# Substitutions in an antibody Fv against a Pseudomonas RxLR effector protein

## The starting design

The starting design was an antibody Fv, a pair of heavy-chain and light-chain variable domains, modelled against an RxLR effector protein from Pseudomonas.

Target sequence, possibly a single domain of the protein: MNEPLYTPEQVAKRNAATDKHVRRWLAELPSTEKLEFLKQLWPLNFRFTLLLVQGARLSRQESESLLVHWLRHGNHNGAQELIKRLEPVLGEKRFWRVVAQEELSPAMYDFINYHSHGRLDAERS

Starting design: VH: QVQLVQSGAEVKKPGASVKVSCKASGYTFTKFSIHWVRQAPGQGLEWVGWIKSRAGVTFYAQKFRGRVTMTRDTSISTAYMELSRLRSDDTAVYYCARLPYSYADEEDAEGPWGRGTLVTVSS VL: QAVLTQPPSVSGAPGQRVTISCTGSSSNIGDGGGVHWYQQLPGTAPKLLIYENNKRQSGVPDRFSGSKSGTSASLAITGLQAEDEADYYCQSIDNSLNAYVFGGGTQLTVL

The predicted pose of the binder on its target:
């Protein structure tokens, strides 16, 4: 099995000289490898992971699967970045439908609701 | 002026219950959660749980599940914590507080605490 | 027993610099979330000093500063003054426990 050109650990550390190359490399990966790389990167640097999602040329279905994964397995400190980076990709209606349907940890619920100015409470009422 | 005002000290016997109140003023009560934190004499801070002021959704630290109930009345901007089957090691000052969110707007980072309510459990 | 470890006490003379450490794990401080610091003067409620690792609350002097590296955080106080004598607590959220967690507290004595 060939080693990948970049590892999640290398990418998480950020490097101004290589970050642009990482963005291009990631966008050209096959779908399964792209999604697995982004999932592995999240716990190491969730802010950069979500920046990379915007340039990764993901389908709407792929973007939704990542959102569901991170709502279930991510940490609440990424709540603002999840909204900021994924709502534009999925569109308002689909994004909030997905979030409202998922079982969220109490902390994730609280932080998403805060950063959406009460939108999550409104969606579930 | 953002403020959390708590009810007064309580003396209870083992096996009884206590209900402490926390009235918020100077901010939109339903925007935030209210946390409860206790401090036994000479000891550190121990998180009890939180209640989301608008929805009434609660989450309790594992140690207190089954004995603590948190409620609120949004019409008077007041949160409550009730602790049942009291033991002597429940003697503590019970604080209500607003704890920070990650990446909060600067004006929301105020983080007020009540002055605390002493609950003494003795026979 | 505290999830976040702080030294039980530190001391310094007026004008000196002291630091207070807060050691956690990958499930709390190390998860990319914020570390917050509270000052508790004798007989009073805790007061937020530092939020989000290094941001000072309104009214807090710039001689108080915070930092975070890996799974640890530090509160630094320069130009130590008598009124800084207090207990100091760090706080984070632990994603494994799904709980808000405080350090054990550090008693600062001004000599």
């Amino acid at each position: 099995m060939n080693e990948p050109l970049y590892t999640p650990e290398q990418v998480a550390k950020r490097n101004a000289a290589t970050d642009k190359h990482v963005r291009r490399w990631l966008a050209e990966l096959p779908s399964t490898e792209k999604l697995e790389f982004l999932k592995q990167l999240w716990p190491l640097n969730f802010r950069f992971t979500l920046l990379l999602v915007q340039g990764a040329r993901l389908s709407r279905q792929e973007s939704e699967s990542l959102l569901v994964h991170w709502l279930r397995h991510g940490n609440h400190n990424g709540a603002q970045e999840l909204i900021k980076r994924l709502e534009p990709v999925l569109g308002e209606k689909r994004f909030w439908r997905v979030v409202a349907q998922e079982e969220l940890s109490p902390a994730m619920y609280d932080f998403i609701n805060y950063h959406s100015h009460g939108r999550l409470d409104a969606e579930r009422s | 002026q953002v403020q959390l005002v708590q009810s007064g000290a309580e003396v209870k016997k083992p096996g009884a219950s206590v209900k402490v109140s926390c009235k918020a003023s100077g901010y939109t009560f339903t925007k935030f959660s209210i946390h409860w934190v206790r401090q036994a004499p000479g000891q550190g801070l121990e998180w009890v749980g939180w209640i989301k002021s608008r929805a009434g959704v609660t989450f309790y630290a594992q140690k207190f599940r089954g004995r603590v109930t948190m409620t609120r009345d949004t019409s008077i901007s007041t949160a409550y914590m009730e602790l049942s089957r009291l033991r002597s090691d429940d003697t503590a000052v019970y604080y209500c507080a607003r704890l920070p969110y990650s990446y909060a707007d600067e004006e929301d980072a105020e983080g007020p605490w009540g002055r605390g309510t002493l609950v003494t459990v003795s026979s | 027993q505290a999830v976040l470890t702080q030294p039980p006490s530190v001391s310094g003379a007026p004008g000196q610099r002291v630091t207070i450490s807060c050691t956690g794990s990958s499930s709390n401080i190390g998860d990319g979330g914020g570390v917050h610091w509270y000052q508790q003067l004798p007989g009073t409620a805790p007061k937020l000093l530092i939020y989000e690792n290094n941001k000072r609350q309104s009214g807090v002097p710039d001689r108080f500063s915070g930092s975070k590296s890996g799974t640890s955080a530090s509160l630094a106080i320069t130009g130590l003054q008598a009124e800084d004598e207090a207990d100091y607590y760090c706080q984070s959220i632990d994603n494994s426990l799904n709980a808000y967690v405080f350090g054990g507290g550090t008693q600062l004595t001004v000599l």

All structures and effects described here came from computation, and none was measured experimentally. Residues are numbered sequentially along each chain, without an antibody numbering scheme.

The Fv sat on a largely helical surface. Its heavy-chain loops CDR-H1 and CDR-H2 covered target Pro106, Tyr109, Asp110 and Tyr114 and reached Asp121. CDR-H3 lay across target Phe111, Tyr114 and His115 and extended to Asn77, Phe46 and Arg47. The light chain met target Asn75, His76 and Phe111.

Each design carried one substitution and was compared with the parent sequence, meaning the best design up to that point.

## CDR-L1 and CDR-H3 at target Asn77 and Phe111

The first design changed light-chain glycine 32 to valine in CDR-L1, where the glycine only grazed target Phe46 and Asn77. For this variant, binding was predicted to deteriorate sharply, and the glycine was kept. No reliable pose emerged. Valine may have lacked room, or the loop may have needed a backbone conformation that glycine adopts more easily.

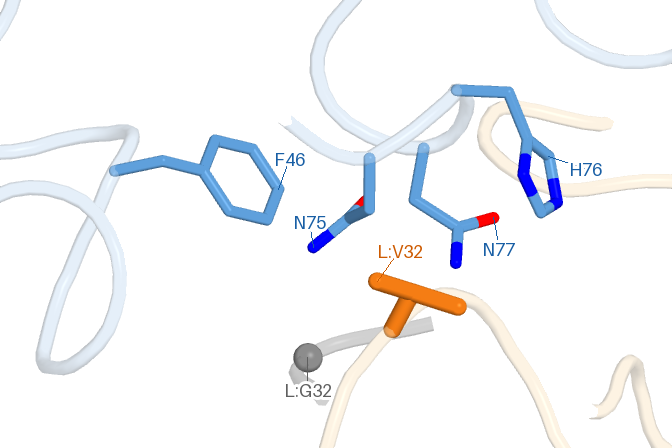
Light-chain glycine 32 (gray) to valine (orange), overlaid on the parent pose, with target Phe46, Asn75, His76 and Asn77 in blue. Throughout, dashed lines are the polar contacts of just the one model drawn; the text counts only contacts that most of the models share.

In CDR-H3, heavy-chain tyrosine 101 was changed to isoleucine. The tyrosine had hydrogen-bonded to target Asp110 and rested against Asp110, Phe111 and Tyr114. Versus the parent sequence, this design was predicted to bind better, and it became the new parent. Isoleucine kept the contacts with both aromatic rings but gave up Asp110. Elsewhere, heavy-chain Lys52 lost its salt bridge to Asp110, and light-chain Asn98 gained contact with target Ser105. The shape of isoleucine may have suited the rings well enough to outweigh the polar losses.

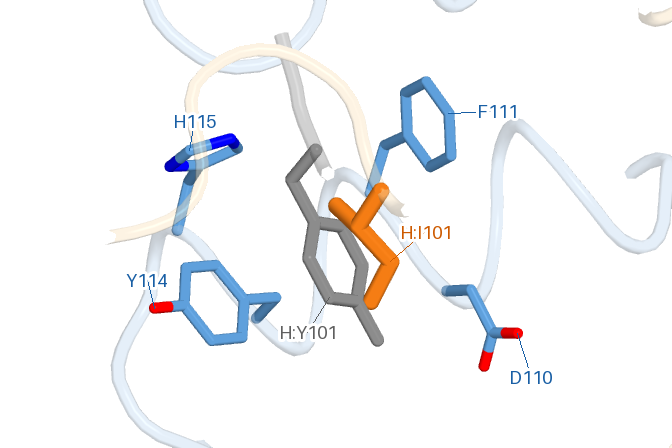
Heavy-chain tyrosine 101 to isoleucine, with target Asp110, Phe111, Tyr114 and His115.

The next design changed heavy-chain isoleucine 101 to leucine, replacing the side chain that lay against target Phe111 and Tyr114. In the presence of leucine, modelled binding appeared greatly diminished, so isoleucine stayed. The complex could not be modelled with confidence. Because the two residues are isomers, the difference suggested that the position of the branch mattered and that hydrophobicity alone was insufficient.

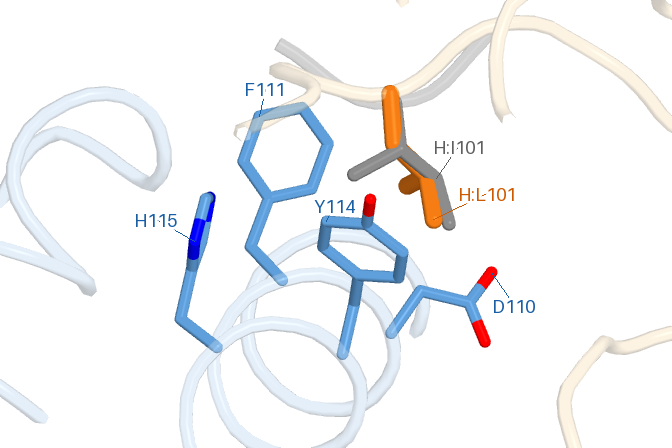
Heavy-chain isoleucine 101 to leucine, with target Asp110, Phe111, Tyr114 and His115.

## CDR-H2 and the light-chain loops

Heavy-chain tryptophan 50 was changed to methionine in CDR-H2. In the parent sequence, the tryptophan covered target Pro106, Tyr109 and Asp110 and hydrogen-bonded to Asp110. The binder bearing methionine was expected to hold the target far more weakly and was set aside. Methionine still touched Pro106 and Asp110 but lost Tyr109 and the hydrogen bond. New contacts from heavy-chain Ala55 to target Asp121, and from heavy-chain Phe59 to target Ser105 and Tyr109, did not compensate. A flexible thioether probably could not replace the broad indole ring and its NH donor.

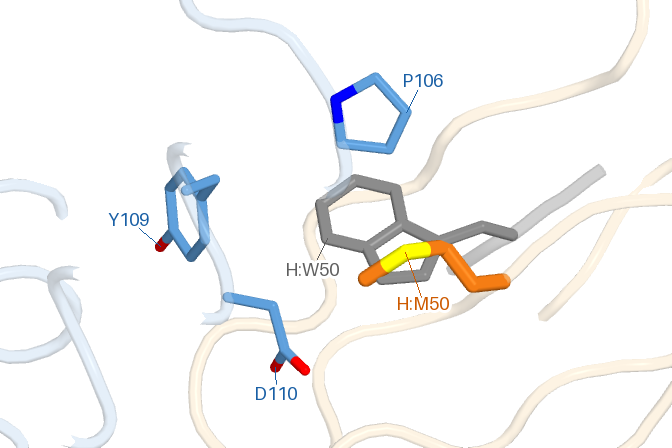
Heavy-chain tryptophan 50 to methionine, with target Pro106, Tyr109 and Asp110.

In CDR-L3, light-chain asparagine 95, which hydrogen-bonded to target His76, was changed to valine. For this variant, predicted binding deteriorated markedly, and asparagine was retained. Valine, whose side chain cannot form hydrogen bonds, scarcely reached His76. Some contacts formed elsewhere, but others disappeared, including the packing of heavy-chain Trp50 against target Asp110 and of light-chain Tyr100 against target Ala107. The bond to His76 may therefore have helped to seat the whole Fv.

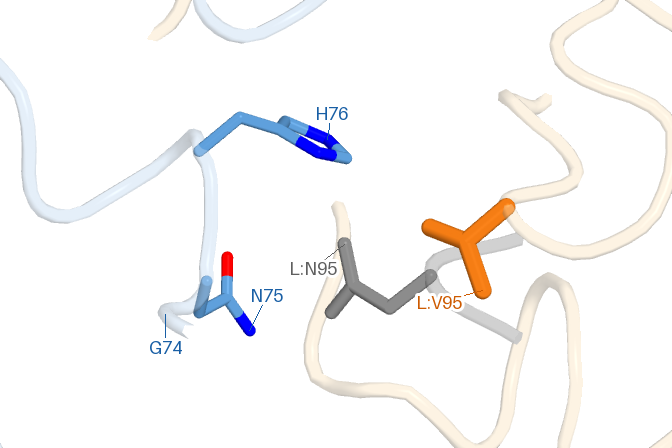
Light-chain asparagine 95 to valine, with target Gly74, Asn75 and His76.

Another design changed light-chain glycine 34 to phenylalanine in CDR-L1. The glycine had made only marginal contact with target Asn77. Compared with the parent sequence, this design was computed to bind better, and the substitution was carried forward. The new ring lay against Asn77, as did heavy-chain Tyr103. Heavy-chain Ala55 also met target Asp121, and light-chain Asn98 met target Pro106. Phenylalanine probably filled space beside Asn77 that glycine had left open.

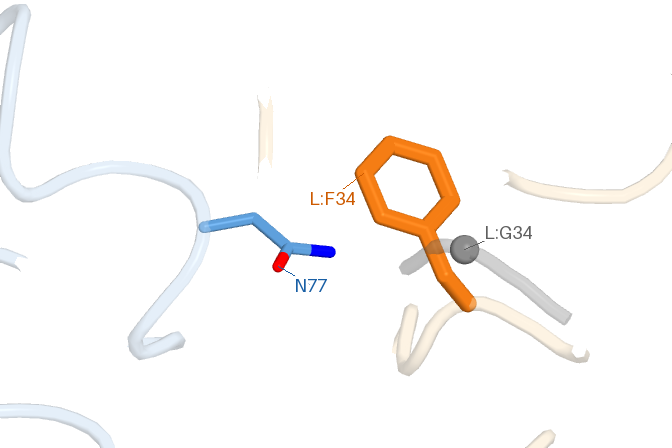
Light-chain glycine 34 to phenylalanine, with target Asn77.

In CDR-H2, heavy-chain alanine 55, now resting against target Asp121, was changed to lysine. With lysine present, predicted binding appeared essentially unaffected, and the parent sequence kept alanine. Lysine also touched Asp121 but formed no salt bridge. Its charge may have stayed in solvent, where an opposite charge nearby would offer little benefit.

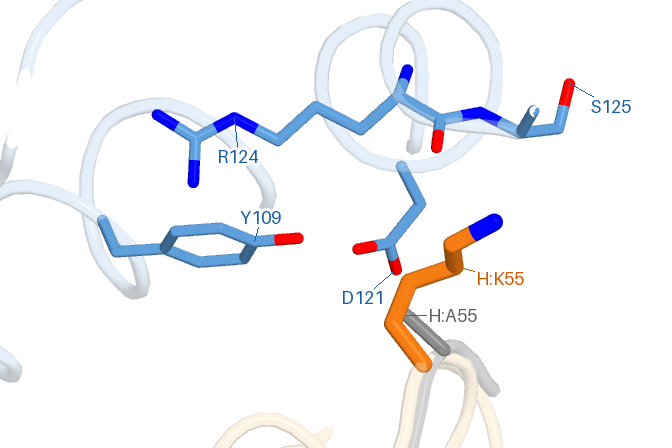
Heavy-chain alanine 55 to lysine, with target Tyr109, Asp121, Arg124 and Ser125.

## Around target Tyr114 and Asn77

Heavy-chain alanine 104 was changed to glycine in CDR-H3, where the alanine sat against target Tyr114. The binder bearing glycine was predicted to adhere far less well than the parent sequence and was dropped. Glycine made no consistent target contact, and heavy-chain Lys52 lost its packing against target Asp121. Removing the methyl group probably cost a close contact with the tyrosine and may also have loosened the loop.

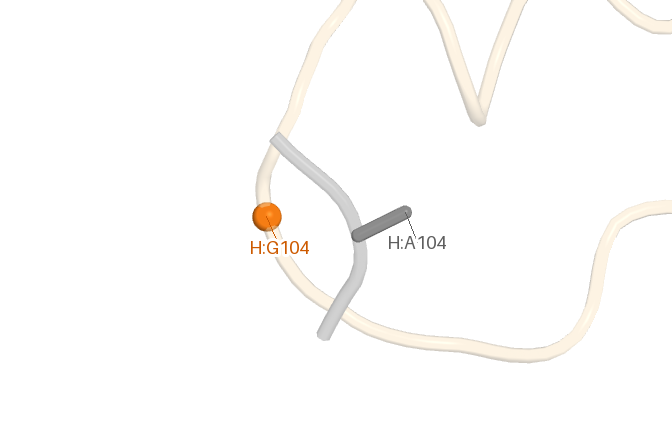
Heavy-chain alanine 104 to glycine, with the parent overlaid on the new pose and no target residue near enough to be drawn.

In the same loop, heavy-chain serine 102 was changed to glycine. The serine had hydrogen-bonded to target Asn77, touched Asn77 and Phe111, and made a backbone hydrogen bond to target His115. For the glycine variant, binding was expected to deteriorate, and serine was kept. Only the backbone bond survived, which suggested that the small hydroxyl side chain made a useful contribution at Asn77 and Phe111.

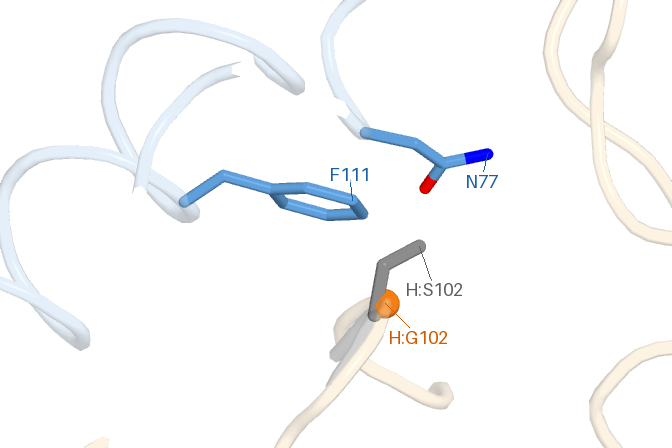
Heavy-chain serine 102 to glycine, with target Asn77 and Phe111.

Light-chain phenylalanine 34, which lay against target Asn77, was then changed to proline. Versus the parent sequence, this design was predicted to bind far worse, and phenylalanine remained. There was no dependable pose from which to read contacts. Proline removed the aromatic ring and restricts the backbone, so it may have distorted CDR-L1.

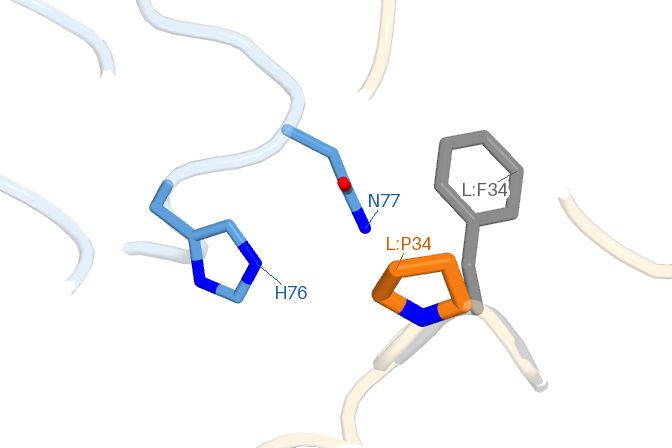
Light-chain phenylalanine 34 to proline, with target His76 and Asn77.

A further design changed heavy-chain alanine 104 to tyrosine at its contact with target Tyr114. In the presence of tyrosine, computed binding appeared severely diminished, and alanine was retained. The Fv could not be placed reliably, possibly because the ring had no room. Together with the glycine result, this pointed to a space suited to about a methyl group.

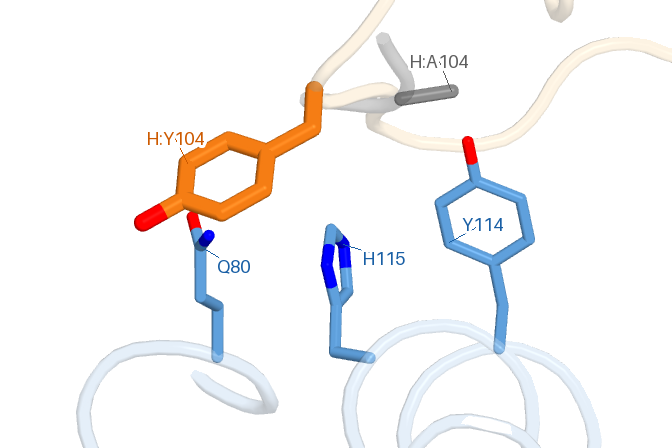
Heavy-chain alanine 104 to tyrosine, overlaid on the parent pose, with target Gln80, Tyr114 and His115.

## The heavy-chain loops from target Tyr109 to Asp121

In CDR-H1, heavy-chain serine 33, a hydrogen-bond partner of target Asp110, was changed to methionine. The binder bearing methionine was predicted to stick less well than the parent sequence and was not kept. Methionine lay against target Tyr109 and Asp110 without the hydrogen bond. Heavy-chain Ile101 gained contact with Asp110, while heavy-chain Ala55 lost target Asp121. Nonpolar contact was probably a poor exchange for a hydroxyl beside a carboxylate.

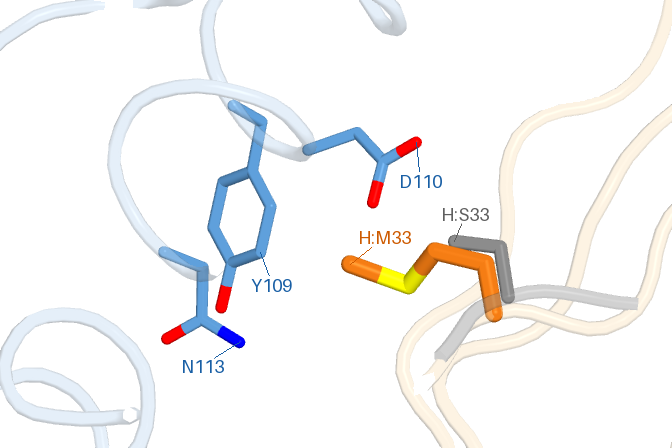
Heavy-chain serine 33 to methionine, with target Tyr109, Asp110 and Asn113.

Heavy-chain serine 33, with its bond to target Asp110, was also changed to phenylalanine. For this variant, modelled binding deteriorated, and serine stayed. The ring touched target Tyr109 and Asp110 but supplied no hydrogen bond, and heavy-chain Lys52 and Arg54 lost contact with target Asn113 and Asp121, respectively. Both substitutions at this position were consistent with Asp110 preferring a small polar partner.

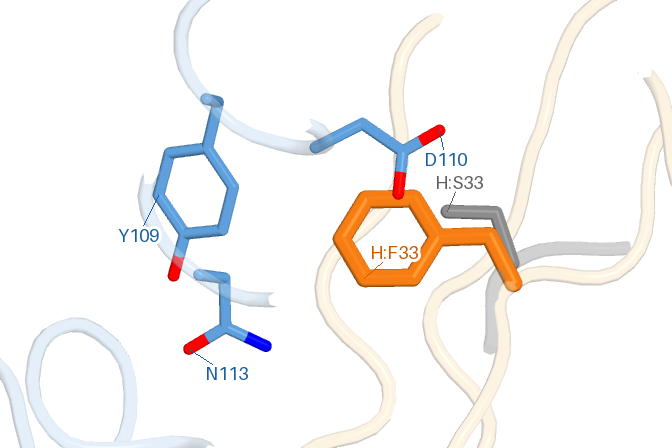
Heavy-chain serine 33 to phenylalanine, with target Tyr109, Asp110 and Asn113.

In CDR-H3, heavy-chain isoleucine 101 was changed to histidine at the contact with target Phe111 and Tyr114. Relative to the parent sequence, this design was computed to bind far worse and was discarded. It gave no trustworthy pose. The polar imidazole may have fitted the rings poorly, although tyrosine had been tolerated here and leucine had not, so neither polarity nor size alone explained the series.

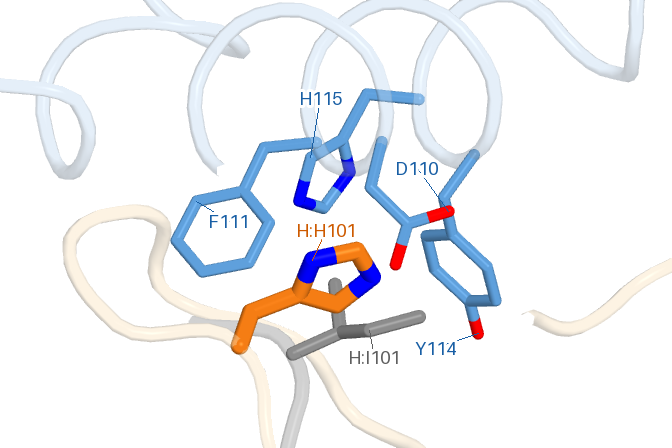
Heavy-chain isoleucine 101 to histidine, overlaid on the parent pose, with target Asp110, Phe111, Tyr114 and His115.

The adjacent heavy-chain serine 102, which engaged target Asn77, Phe111 and His115, was changed to tryptophan. With tryptophan present, predicted binding appeared greatly diminished, leaving the parent sequence unchanged. No convincing complex was obtained. The indole was probably too bulky for the space by Asn77 and Phe111, which would explain a heavier penalty than glycine had incurred.

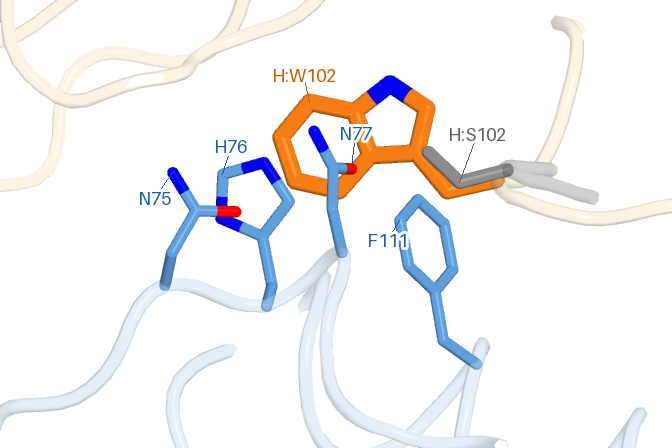
Heavy-chain serine 102 to tryptophan, overlaid on the parent pose, with target Asn75, His76, Asn77 and Phe111.

In CDR-H2, heavy-chain lysine 52 was changed to glutamine. In the parent sequence, the lysine touched target Tyr109, Asn113 and Asp121 and formed a salt bridge with Asp121. The binder bearing glutamine was expected to hold the target better, and the substitution was adopted. Glutamine rested against Asp121 and hydrogen-bonded to it. Heavy-chain Phe59 gained contacts with target Ser105 and Tyr109, while heavy-chain Arg54 left Asp121. The shorter, neutral amide may have cost less to bury and let Phe59 settle closer.

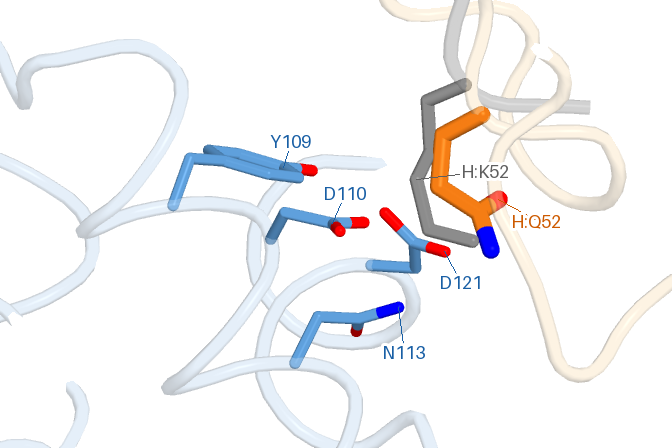
Heavy-chain lysine 52 to glutamine, with target Tyr109, Asp110, Asn113 and Asp121.

## The whole interface

The best design combined heavy-chain tyrosine 101 to isoleucine, light-chain glycine 34 to phenylalanine and heavy-chain lysine 52 to glutamine. It was predicted to bind far better than the starting design, and its interface was modelled with confidence.

Best design: VH: QVQLVQSGAEVKKPGASVKVSCKASGYTFTKFSIHWVRQAPGQGLEWVGWIQSRAGVTFYAQKFRGRVTMTRDTSISTAYMELSRLRSDDTAVYYCARLPISYADEEDAEGPWGRGTLVTVSS VL: QAVLTQPPSVSGAPGQRVTISCTGSSSNIGDGGFVHWYQQLPGTAPKLLIYENNKRQSGVPDRFSGSKSGTSASLAITGLQAEDEADYYCQSIDNSLNAYVFGGGTQLTVL

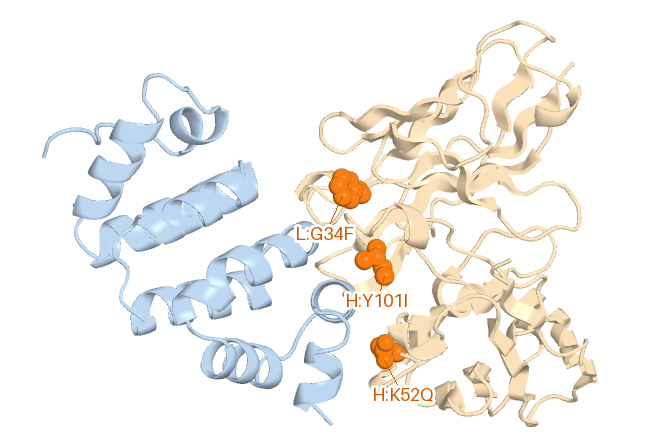
The final complex, with the target in pale blue, the binder in pale orange and the side chains that differ from the starting design as orange spheres.

At target Phe111 and Tyr114, the predictions favored closely fitted CDR-H3 side chains: isoleucine at heavy-chain 101, alanine at 104, and serine at 102, which also bonded to target Asn77. Around target Asp110, they favored a small hydroxyl at heavy-chain 33 and the broad ring of tryptophan at heavy-chain 50. Near target Asp121, a neutral amide at heavy-chain 52 was preferred to lysine, and a positive charge at heavy-chain 55 added nothing evident. At target His76 and Asn77, the favored light-chain residues were glycine at 32, phenylalanine at 34 and a hydrogen-bonding asparagine at 95.

The predictions disfavored both large rings and glycine at heavy-chain 102 and 104, leucine or histidine at heavy-chain 101, valine at light-chain 32 and proline at light-chain 34. They also argued against exchanging the hydrogen bonds of heavy-chain Ser33, heavy-chain Trp50 or light-chain Asn95 for purely nonpolar contact.